Biochemist: The target is a DUF4177 domain-containing protein from Bacillota, with this sequence: MYKTIVVKYSPKAKEMAARIEDVANQMEQEGFELVSCSITPSSKGILVFRQIKTPQPTEVCEHEKG

The starting nanobody, numbered sequentially along its chain, is: DVQLVESGGGLVQAGGSLRVSCAASGRSVSTINMGWFRQAPGKEREFVAAIVSRNGRTYYADSVKGRFTISRDSAKNTVYLQMNSLKPEDTAVYYCAALIIVELGDGSIEPNPLYWGQGTQVTVSS

The two are predicted to dock like this:
């Protein structure tokens, strides 16, 4: 599953980068990874995310033992 | 796997007050941004208020500033919207949302809803 988030332009490059990083980190907490970041002609950032396949609880492997 | 359940909607007279609540499960409200949106009949869903999880800052749509207050109670894992001085124009279904938020530095935000509640109806009569 893919999801997109639009980030408004910032005239300061450090601020734009911080916005992108912040969005990426927030999305990572929700199980999505950043796939691409593109800049539109209106200088907005389009971030494309892909849902990492939901970790099913690993089937119970018995390990162990040992 | 955040679940959001709104409650507290109802009928209220203009000038009155009402508090709607959003009970969250699956995630603590202190670890994900939360917000409220509303949709009046025939209109698009619009942003109302948000609280940013990492710094506790709150943001409001201009149409509700000074009248509405968003808050959260981590012990009850619940977000509230206190609505005072209600107007007929505030009539809408109010939706709770978990958000990805971009703070823009000019006192505004770009809210990006990720999960929605089912909504609660608020009706303000004149």
């Amino acid at each position: 599953m893919y999801k997109t988030i639009v980030v408004k332009y910032s005239p300061k490059a450090k601020e734009m980068a911080a916005r992108i990083e912040d969005v990426a980190n927030q999305m990572e907490q929700e199980g999505f990874e950043l796939v691409s970041c593109s800049i539109t002609p209106s200088s907005k950032g389009i971030l494309v995310f892909r849902q990492i396949k939901t970790p099913q609880p690993t089937e119970v492997c018995e390990h162990e033992k040992g | 796997d955040v679940q959001l359940v709104e409650s507290g909607g109802g009928l209220v007279q203009a000038g009155g007050s009402l508090r709607v609540s959003c009970a969250a499960s699956g995630r603590s409200v202190s670890t994900i941004n939360m917000g409220w949106f509303r949709q009046a009949p025939g209109k698009e869903r619009e942003f109302v208020a948000a609280i940013v999880s990492r710094n506790g800052r709150t943001y409001y749509a201009d149409s509700v500033k000074g009248r509405f207050t968003i808050s959260r109670d981590s012990a009850k894992n619940t977000v509230y919207l206190q609505m005072n001085s209600l107007k007929p124009e505030d009539t809408a279904v109010y939706y709770c949302a978990a958000l990805i938020i971009v703070e823009l530095g000019d006192g505004s935000i770009e809210p990006n809803p990720l999960y929605w509640g089912q909504g609660t109806q608020v009706t303000v009569s004149s």

Structural biologist: All structures and binding effects here are computed estimates, untested by experiment.

Biochemist: What does p.Leu104Tyr + p.Leu114Phe do in the binder's CDR3?

Structural biologist: Predicted binding is improved, making this the current lead. Leu104 rested against target Lys8 and hydrogen-bonded through its backbone to target Arg19. Tyr104 packs against both and hydrogen-bonds to the Lys8 backbone, a contact that binder Glu110 gives up. Phe114 keeps the leucine's contact with target Glu30 but not with Lys3. Tyrosine's ring and hydroxyl plausibly suit this spot, though either substitution could account for the gain.

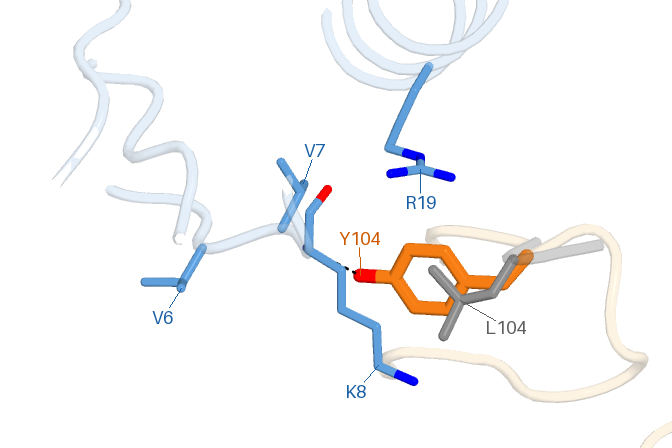
Binder p.Leu104Tyr beside target Val6, Val7, Lys8 and Arg19, with the old side chain gray, the new one orange and the target's residues blue. Only one of the repeated predictions is pictured each time, with dashes for its possible hydrogen bonds; only those that persist from model to model count as bonds in the text.

Biochemist: What about p.Ile101Val + p.Val102Leu, in the same loop?

Structural biologist: Predicted binding is sharply reduced, and the models give no reliable bound arrangement. In the current lead, the Ile101 backbone hydrogen-bonds to target Gln26, while Val102 sits against target Val7 and Arg19. Both replacements remain hydrophobic, so shape may matter here.

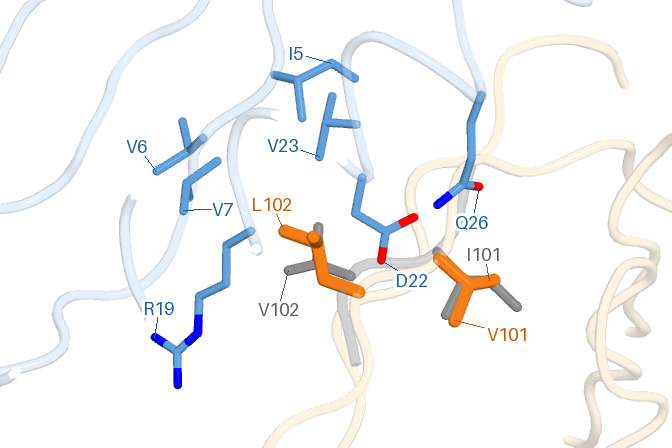
Binder p.Ile101Val + p.Val102Leu near target Val7, Arg19 and Gln26.

Biochemist: And p.Tyr104Gln + p.Phe114Ser?

Structural biologist: Predicted binding is greatly reduced, leaving the binder's placement uncertain. The pair removes the rings lying against target Lys8, Arg19 and Glu30. Smaller polar side chains probably cover the carbon stems of those charged residues less well.

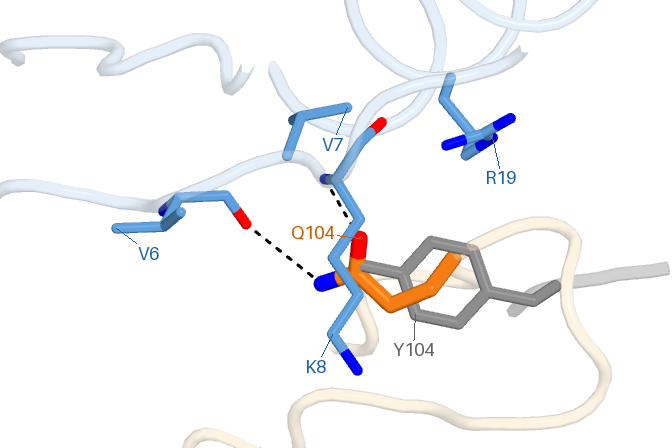
Binder p.Tyr104Gln with target Val6, Val7, Lys8 and Arg19.

Biochemist: How does p.Tyr104Phe fare?

Structural biologist: Predicted binding is strongly reduced, with no dependable model of the complex. Only the hydroxyl is removed, which suggests that its hydrogen bond to the target's Lys8 backbone helps seat the ring. It is not essential in every setting, since the starting design had a modeled interface with leucine here.

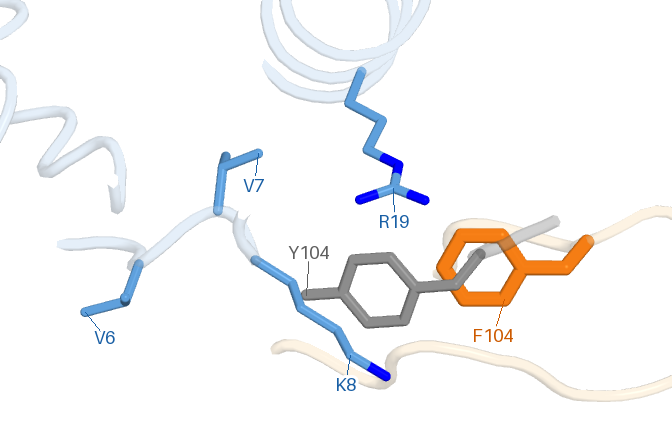
Binder p.Tyr104Phe beside target Val7, Lys8 and Arg19.

Biochemist: What happens with p.Tyr104Glu?

Structural biologist: Again predicted binding is heavily reduced, and no clear orientation emerges. Glutamate might seem a match for the target's positive Lys8 and Arg19. However, it offers less packing surface than tyrosine and cannot donate a hydrogen bond when charged, which may outweigh any attraction.

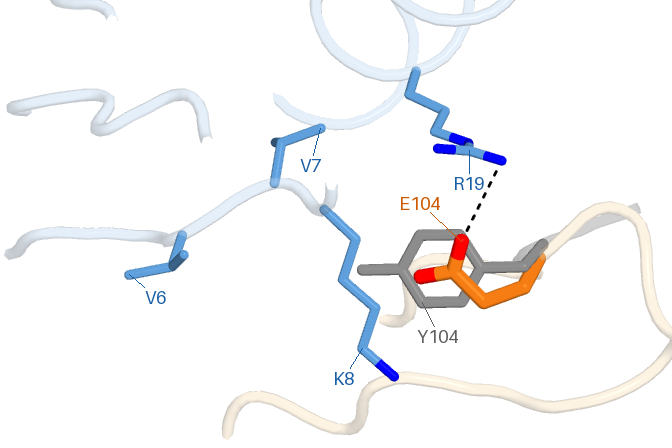
Binder p.Tyr104Glu near target Lys8 and Arg19.

Biochemist: What comes of p.Glu103Phe, one position earlier in CDR3?

Structural biologist: Predicted binding is improved, and this candidate becomes the current lead. Glu103 placed a negative charge near the negative Asp22 on the target's helix. Phe103 only grazes target Arg19, Asp22 and Gln26, so the benefit probably owes more to relieved repulsion than to new packing.

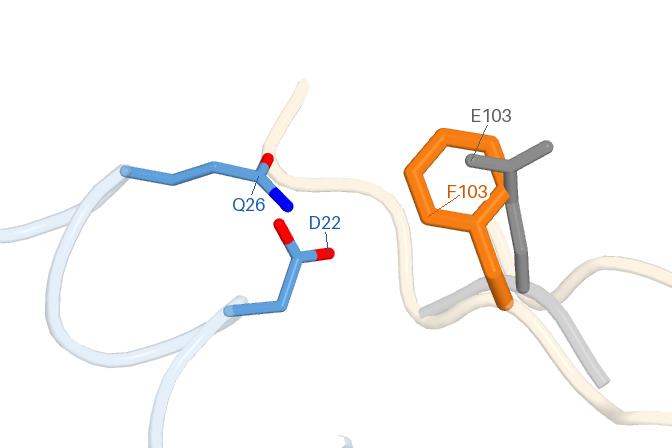
Binder p.Glu103Phe beside target Asp22 and Gln26.

Biochemist: How about p.Ile101Arg + p.Asn112Leu?

Structural biologist: Predicted binding is reduced by a wide margin, and the complex cannot be modeled with confidence. Ile101 supplied the backbone hydrogen bond to target Gln26, and Asn112 lay against target Ile5. Arginine has the same backbone atoms, but its long charged side chain might unsettle the loop. The leucine could equally be responsible.

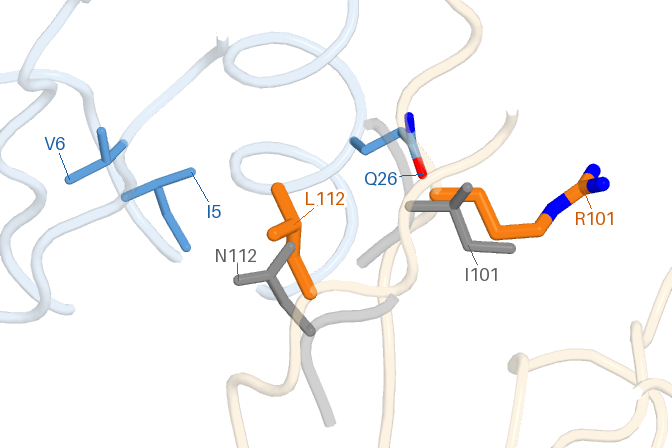
Binder p.Ile101Arg + p.Asn112Leu with target Ile5, Val6 and Gln26.

Biochemist: And p.Tyr104Leu + p.Phe114Leu, restoring both original leucines?

Structural biologist: Predicted binding is reduced. Leu104 recovers its backbone hydrogen bond to target Arg19, but tyrosine's packing there and its bond to the Lys8 backbone are gone. Leu114 touches target Lys3 as well as Glu30. Binder Glu110 gains a salt bridge to target Lys8, and binder Ile32 settles against Glu30, yet these apparently do not make up for the aromatic pair.

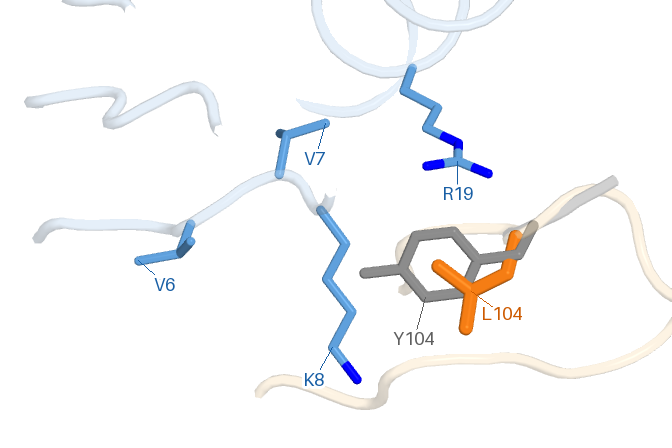
Binder p.Tyr104Leu near target Val7, Lys8 and Arg19.

Biochemist: What does the larger ring of p.Phe103Trp do?

Structural biologist: Predicted binding is greatly reduced. Trp103 presses against target Asp22, which phenylalanine only brushed, and binder Phe114 picks up target Lys3. The added contacts do not explain the decline, though a bulky ring might shield the aspartate's charge from water.

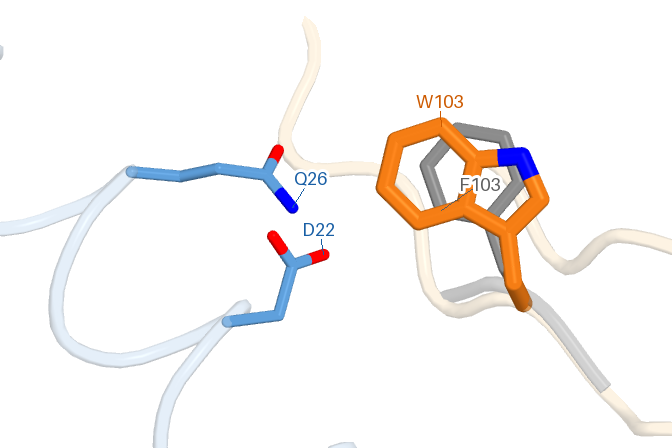
Binder p.Phe103Trp beside target Asp22 and Gln26.

Biochemist: What about p.Thr31Ser + p.Phe103Tyr, in CDR1 and CDR3?

Structural biologist: This pair leaves predicted binding reduced. Thr31 skimmed target Gln29, whereas serine has no consistent partner. Tyr103 still brushes target Asp22 and Gln26 but no longer Arg19. Such faint contacts offer little explanation, and the two effects cannot be separated.

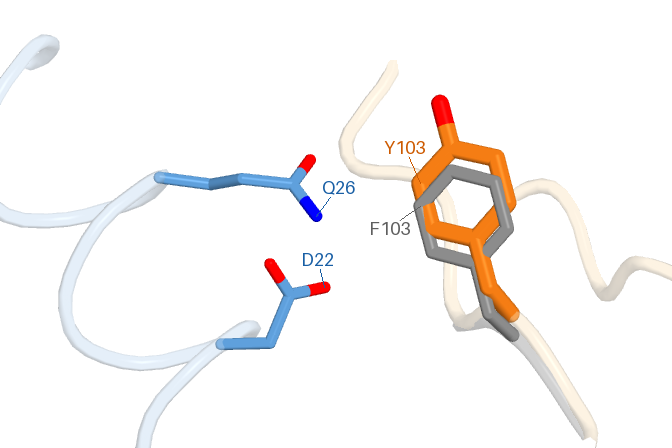
Binder p.Phe103Tyr with target Asp22 and Gln26.

Biochemist: How does p.Val102Ile turn out?

Structural biologist: Predicted binding is sharply reduced. Isoleucine meets target Val7 and Arg19 just as valine does, but binder Asn112 loses contact with target Ile5. The space between the target's strand and helix may be tight enough that an extra carbon shifts the loop. That would also fit the earlier leucine candidate.

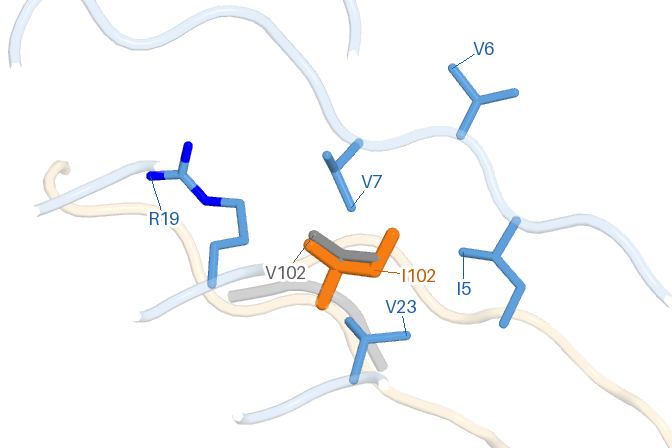
Binder p.Val102Ile among target Ile5, Val7, Arg19 and Val23.

Biochemist: And p.Asn33Asp + p.Asn112Lys, in CDR1 and CDR3?

Structural biologist: Predicted binding is strongly reduced, without a trustworthy bound structure. Asn33 hydrogen-bonded to target Gln26, and Asn112 rested on target Ile5. Aspartate loses the amide's ability to donate a hydrogen bond, while lysine brings charge toward a hydrophobic residue. Either could be costly.

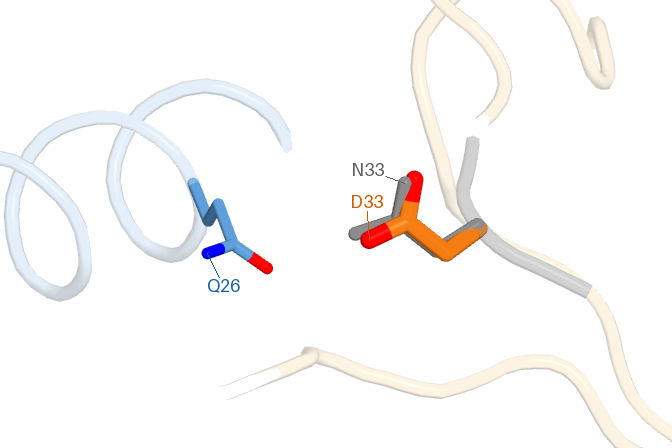
Binder p.Asn33Asp near target Gln26, with the variant overlaid on the earlier design's pose.

Biochemist: What is the effect of p.Val102Phe + p.Tyr104Phe?

Structural biologist: Predicted binding is heavily reduced, and the binder's position is unresolved. Phe102 may crowd valine's place by target Val7 and Arg19, while Phe104 lacks the hydroxyl for bonding to the Lys8 backbone. Since p.Tyr104Phe alone already caused a large drop, this says little about position 102.

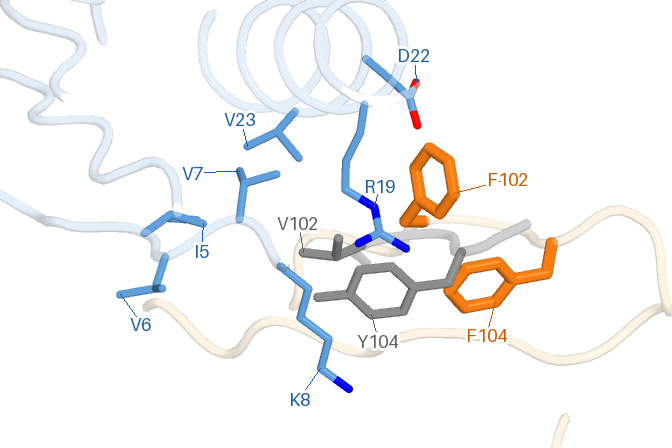
Binder p.Val102Phe + p.Tyr104Phe with target Val7, Lys8, Arg19 and Val23.

Biochemist: What about p.Asn33Gln + p.Tyr104His?

Structural biologist: Here predicted binding is greatly reduced, with no convincing fit to the target. Glutamine lengthens the side chain that hydrogen-bonded to target Gln26, and histidine shortens the one that reached the target's Lys8 backbone. Both can form hydrogen bonds, but perhaps not at the required distances.

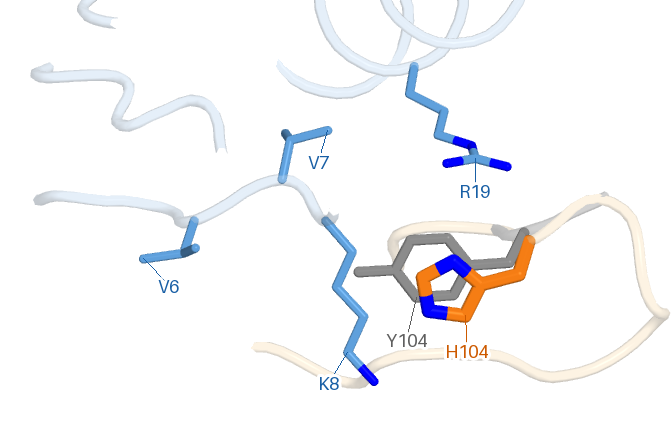
Binder p.Tyr104His beside target Val7, Lys8 and Arg19.

Biochemist: How does p.Ile32Arg + p.Glu110Gln fare, in CDR1 and CDR3?

Structural biologist: Predicted binding is improved, so both substitutions join the current lead. Ile32 made only glancing contact with target Glu30, whereas Arg32 forms a salt bridge to it. Glu110 skimmed target Val6, and Gln110 hydrogen-bonds to that residue's backbone, plausibly because an amide can act as a donor. Binder Asn112 loses its contact with target Ile5, so that contact seems dispensable. Each new interaction could contribute.

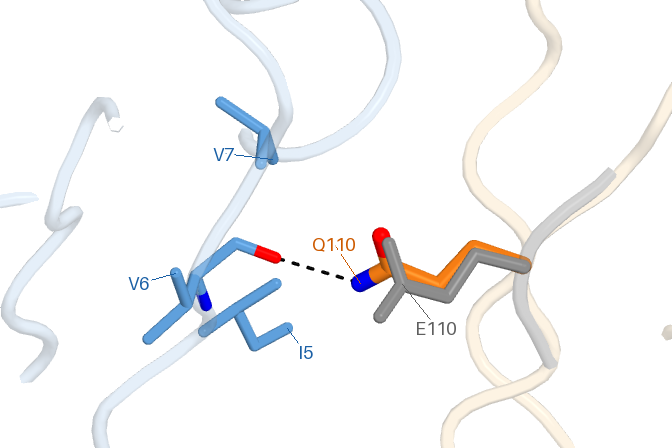
Binder p.Glu110Gln alongside target Ile5, Val6 and Val7.

Biochemist: What does p.Arg54Phe do in CDR2?

Structural biologist: Predicted binding is reduced. Arg54 forms a salt bridge with target Asp22, while phenylalanine finds no lasting contact. The lost charge pairing is the likely cause. A ring near this aspartate helped at binder position 103, but there it replaced a repelling charge.

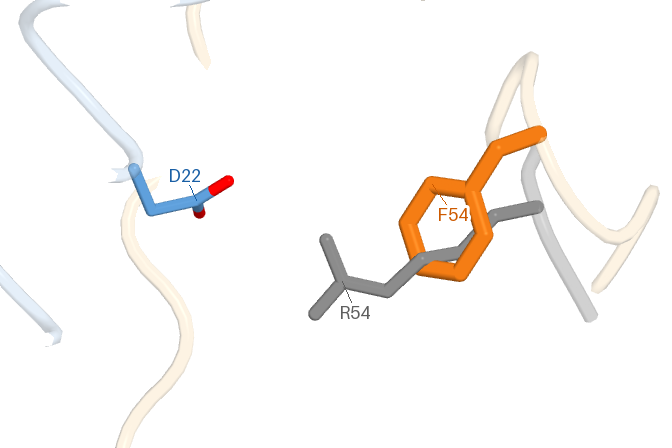
Binder p.Arg54Phe near target Asp22.

Biochemist: And p.Leu99Ser + p.Tyr115Asp, toward the two ends of CDR3?

Structural biologist: Predicted binding is severely reduced, and the models yield no secure placement. Leu99 only brushed target Gln26, and Tyr115 only brushed target Glu30, so lost contacts explain little. These residues may support the loop's shape, and aspartate could also repel Glu30.

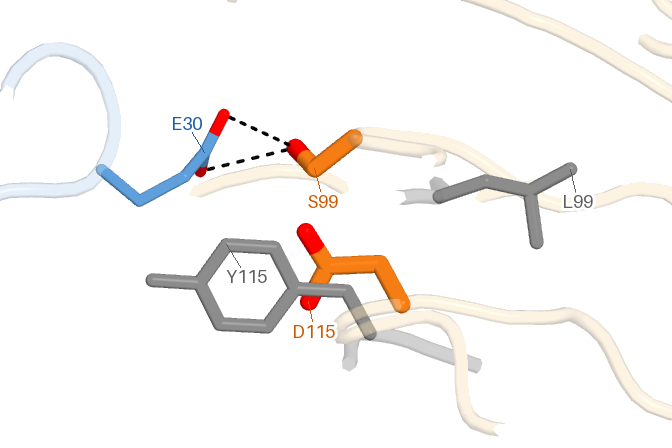
Binder p.Leu99Ser + p.Tyr115Asp with target Glu30.

Biochemist: Which design comes out best overall?

Structural biologist: The one carrying p.Ile32Arg + p.Glu103Phe + p.Leu104Tyr + p.Glu110Gln + p.Leu114Phe. Its predicted binding is greatly improved over the starting design, and its interface is modeled with confidence. Its sequence is: DVQLVESGGGLVQAGGSLRVSCAASGRSVSTRNMGWFRQAPGKEREFVAAIVSRNGRTYYADSVKGRFTISRDSAKNTVYLQMNSLKPEDTAVYYCAALIIVFYGDGSIQPNPFYWGQGTQVTVSS

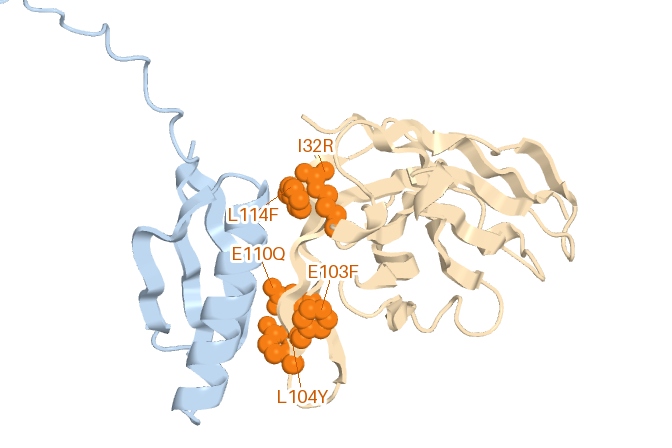
The whole final complex, with the target pale blue, the binder pale orange and the side chains that differ from the start as orange spheres.

Biochemist: What does this target want from a binder?

Structural biologist: The predictions favor a closely fitted hydrophobic stretch of CDR3 spanning the target's strand and helix. Binder Ile100 packs against target Ile5, Gln26 and Met27, and binder Val102 against target Val7, Arg19 and Val23. Target Gln26 also hydrogen-bonds with binder Asn33 and the backbone of binder Ile101.

Along the strand, they favor side chains that can hydrogen-bond to the target's backbone. Binder Gln110 reaches Val6, and binder Tyr104 reaches Lys8 while packing against Lys8 and Arg19.

The acidic residues of the helix are matched by arginines. Binder Arg54 pairs with target Asp22, and binder Arg27 and Arg32 with target Glu30. Arg27 also bonds to the target's Gln29 backbone, and binder Phe114 lies against Glu30. Phenylalanine is the best of the residues tried at binder position 103, despite making little contact. The support for Arg32, Gln110 and Phe114 comes only from paired substitutions.

The predictions argue against enlarging binder Val102, replacing Tyr104 even with phenylalanine, putting glutamate or tryptophan at 103, or giving up the charge of Arg54. Paired substitutions also suggest caution at binder Asn33 and Ile101, and at Leu99 and Tyr115 near the base of CDR3.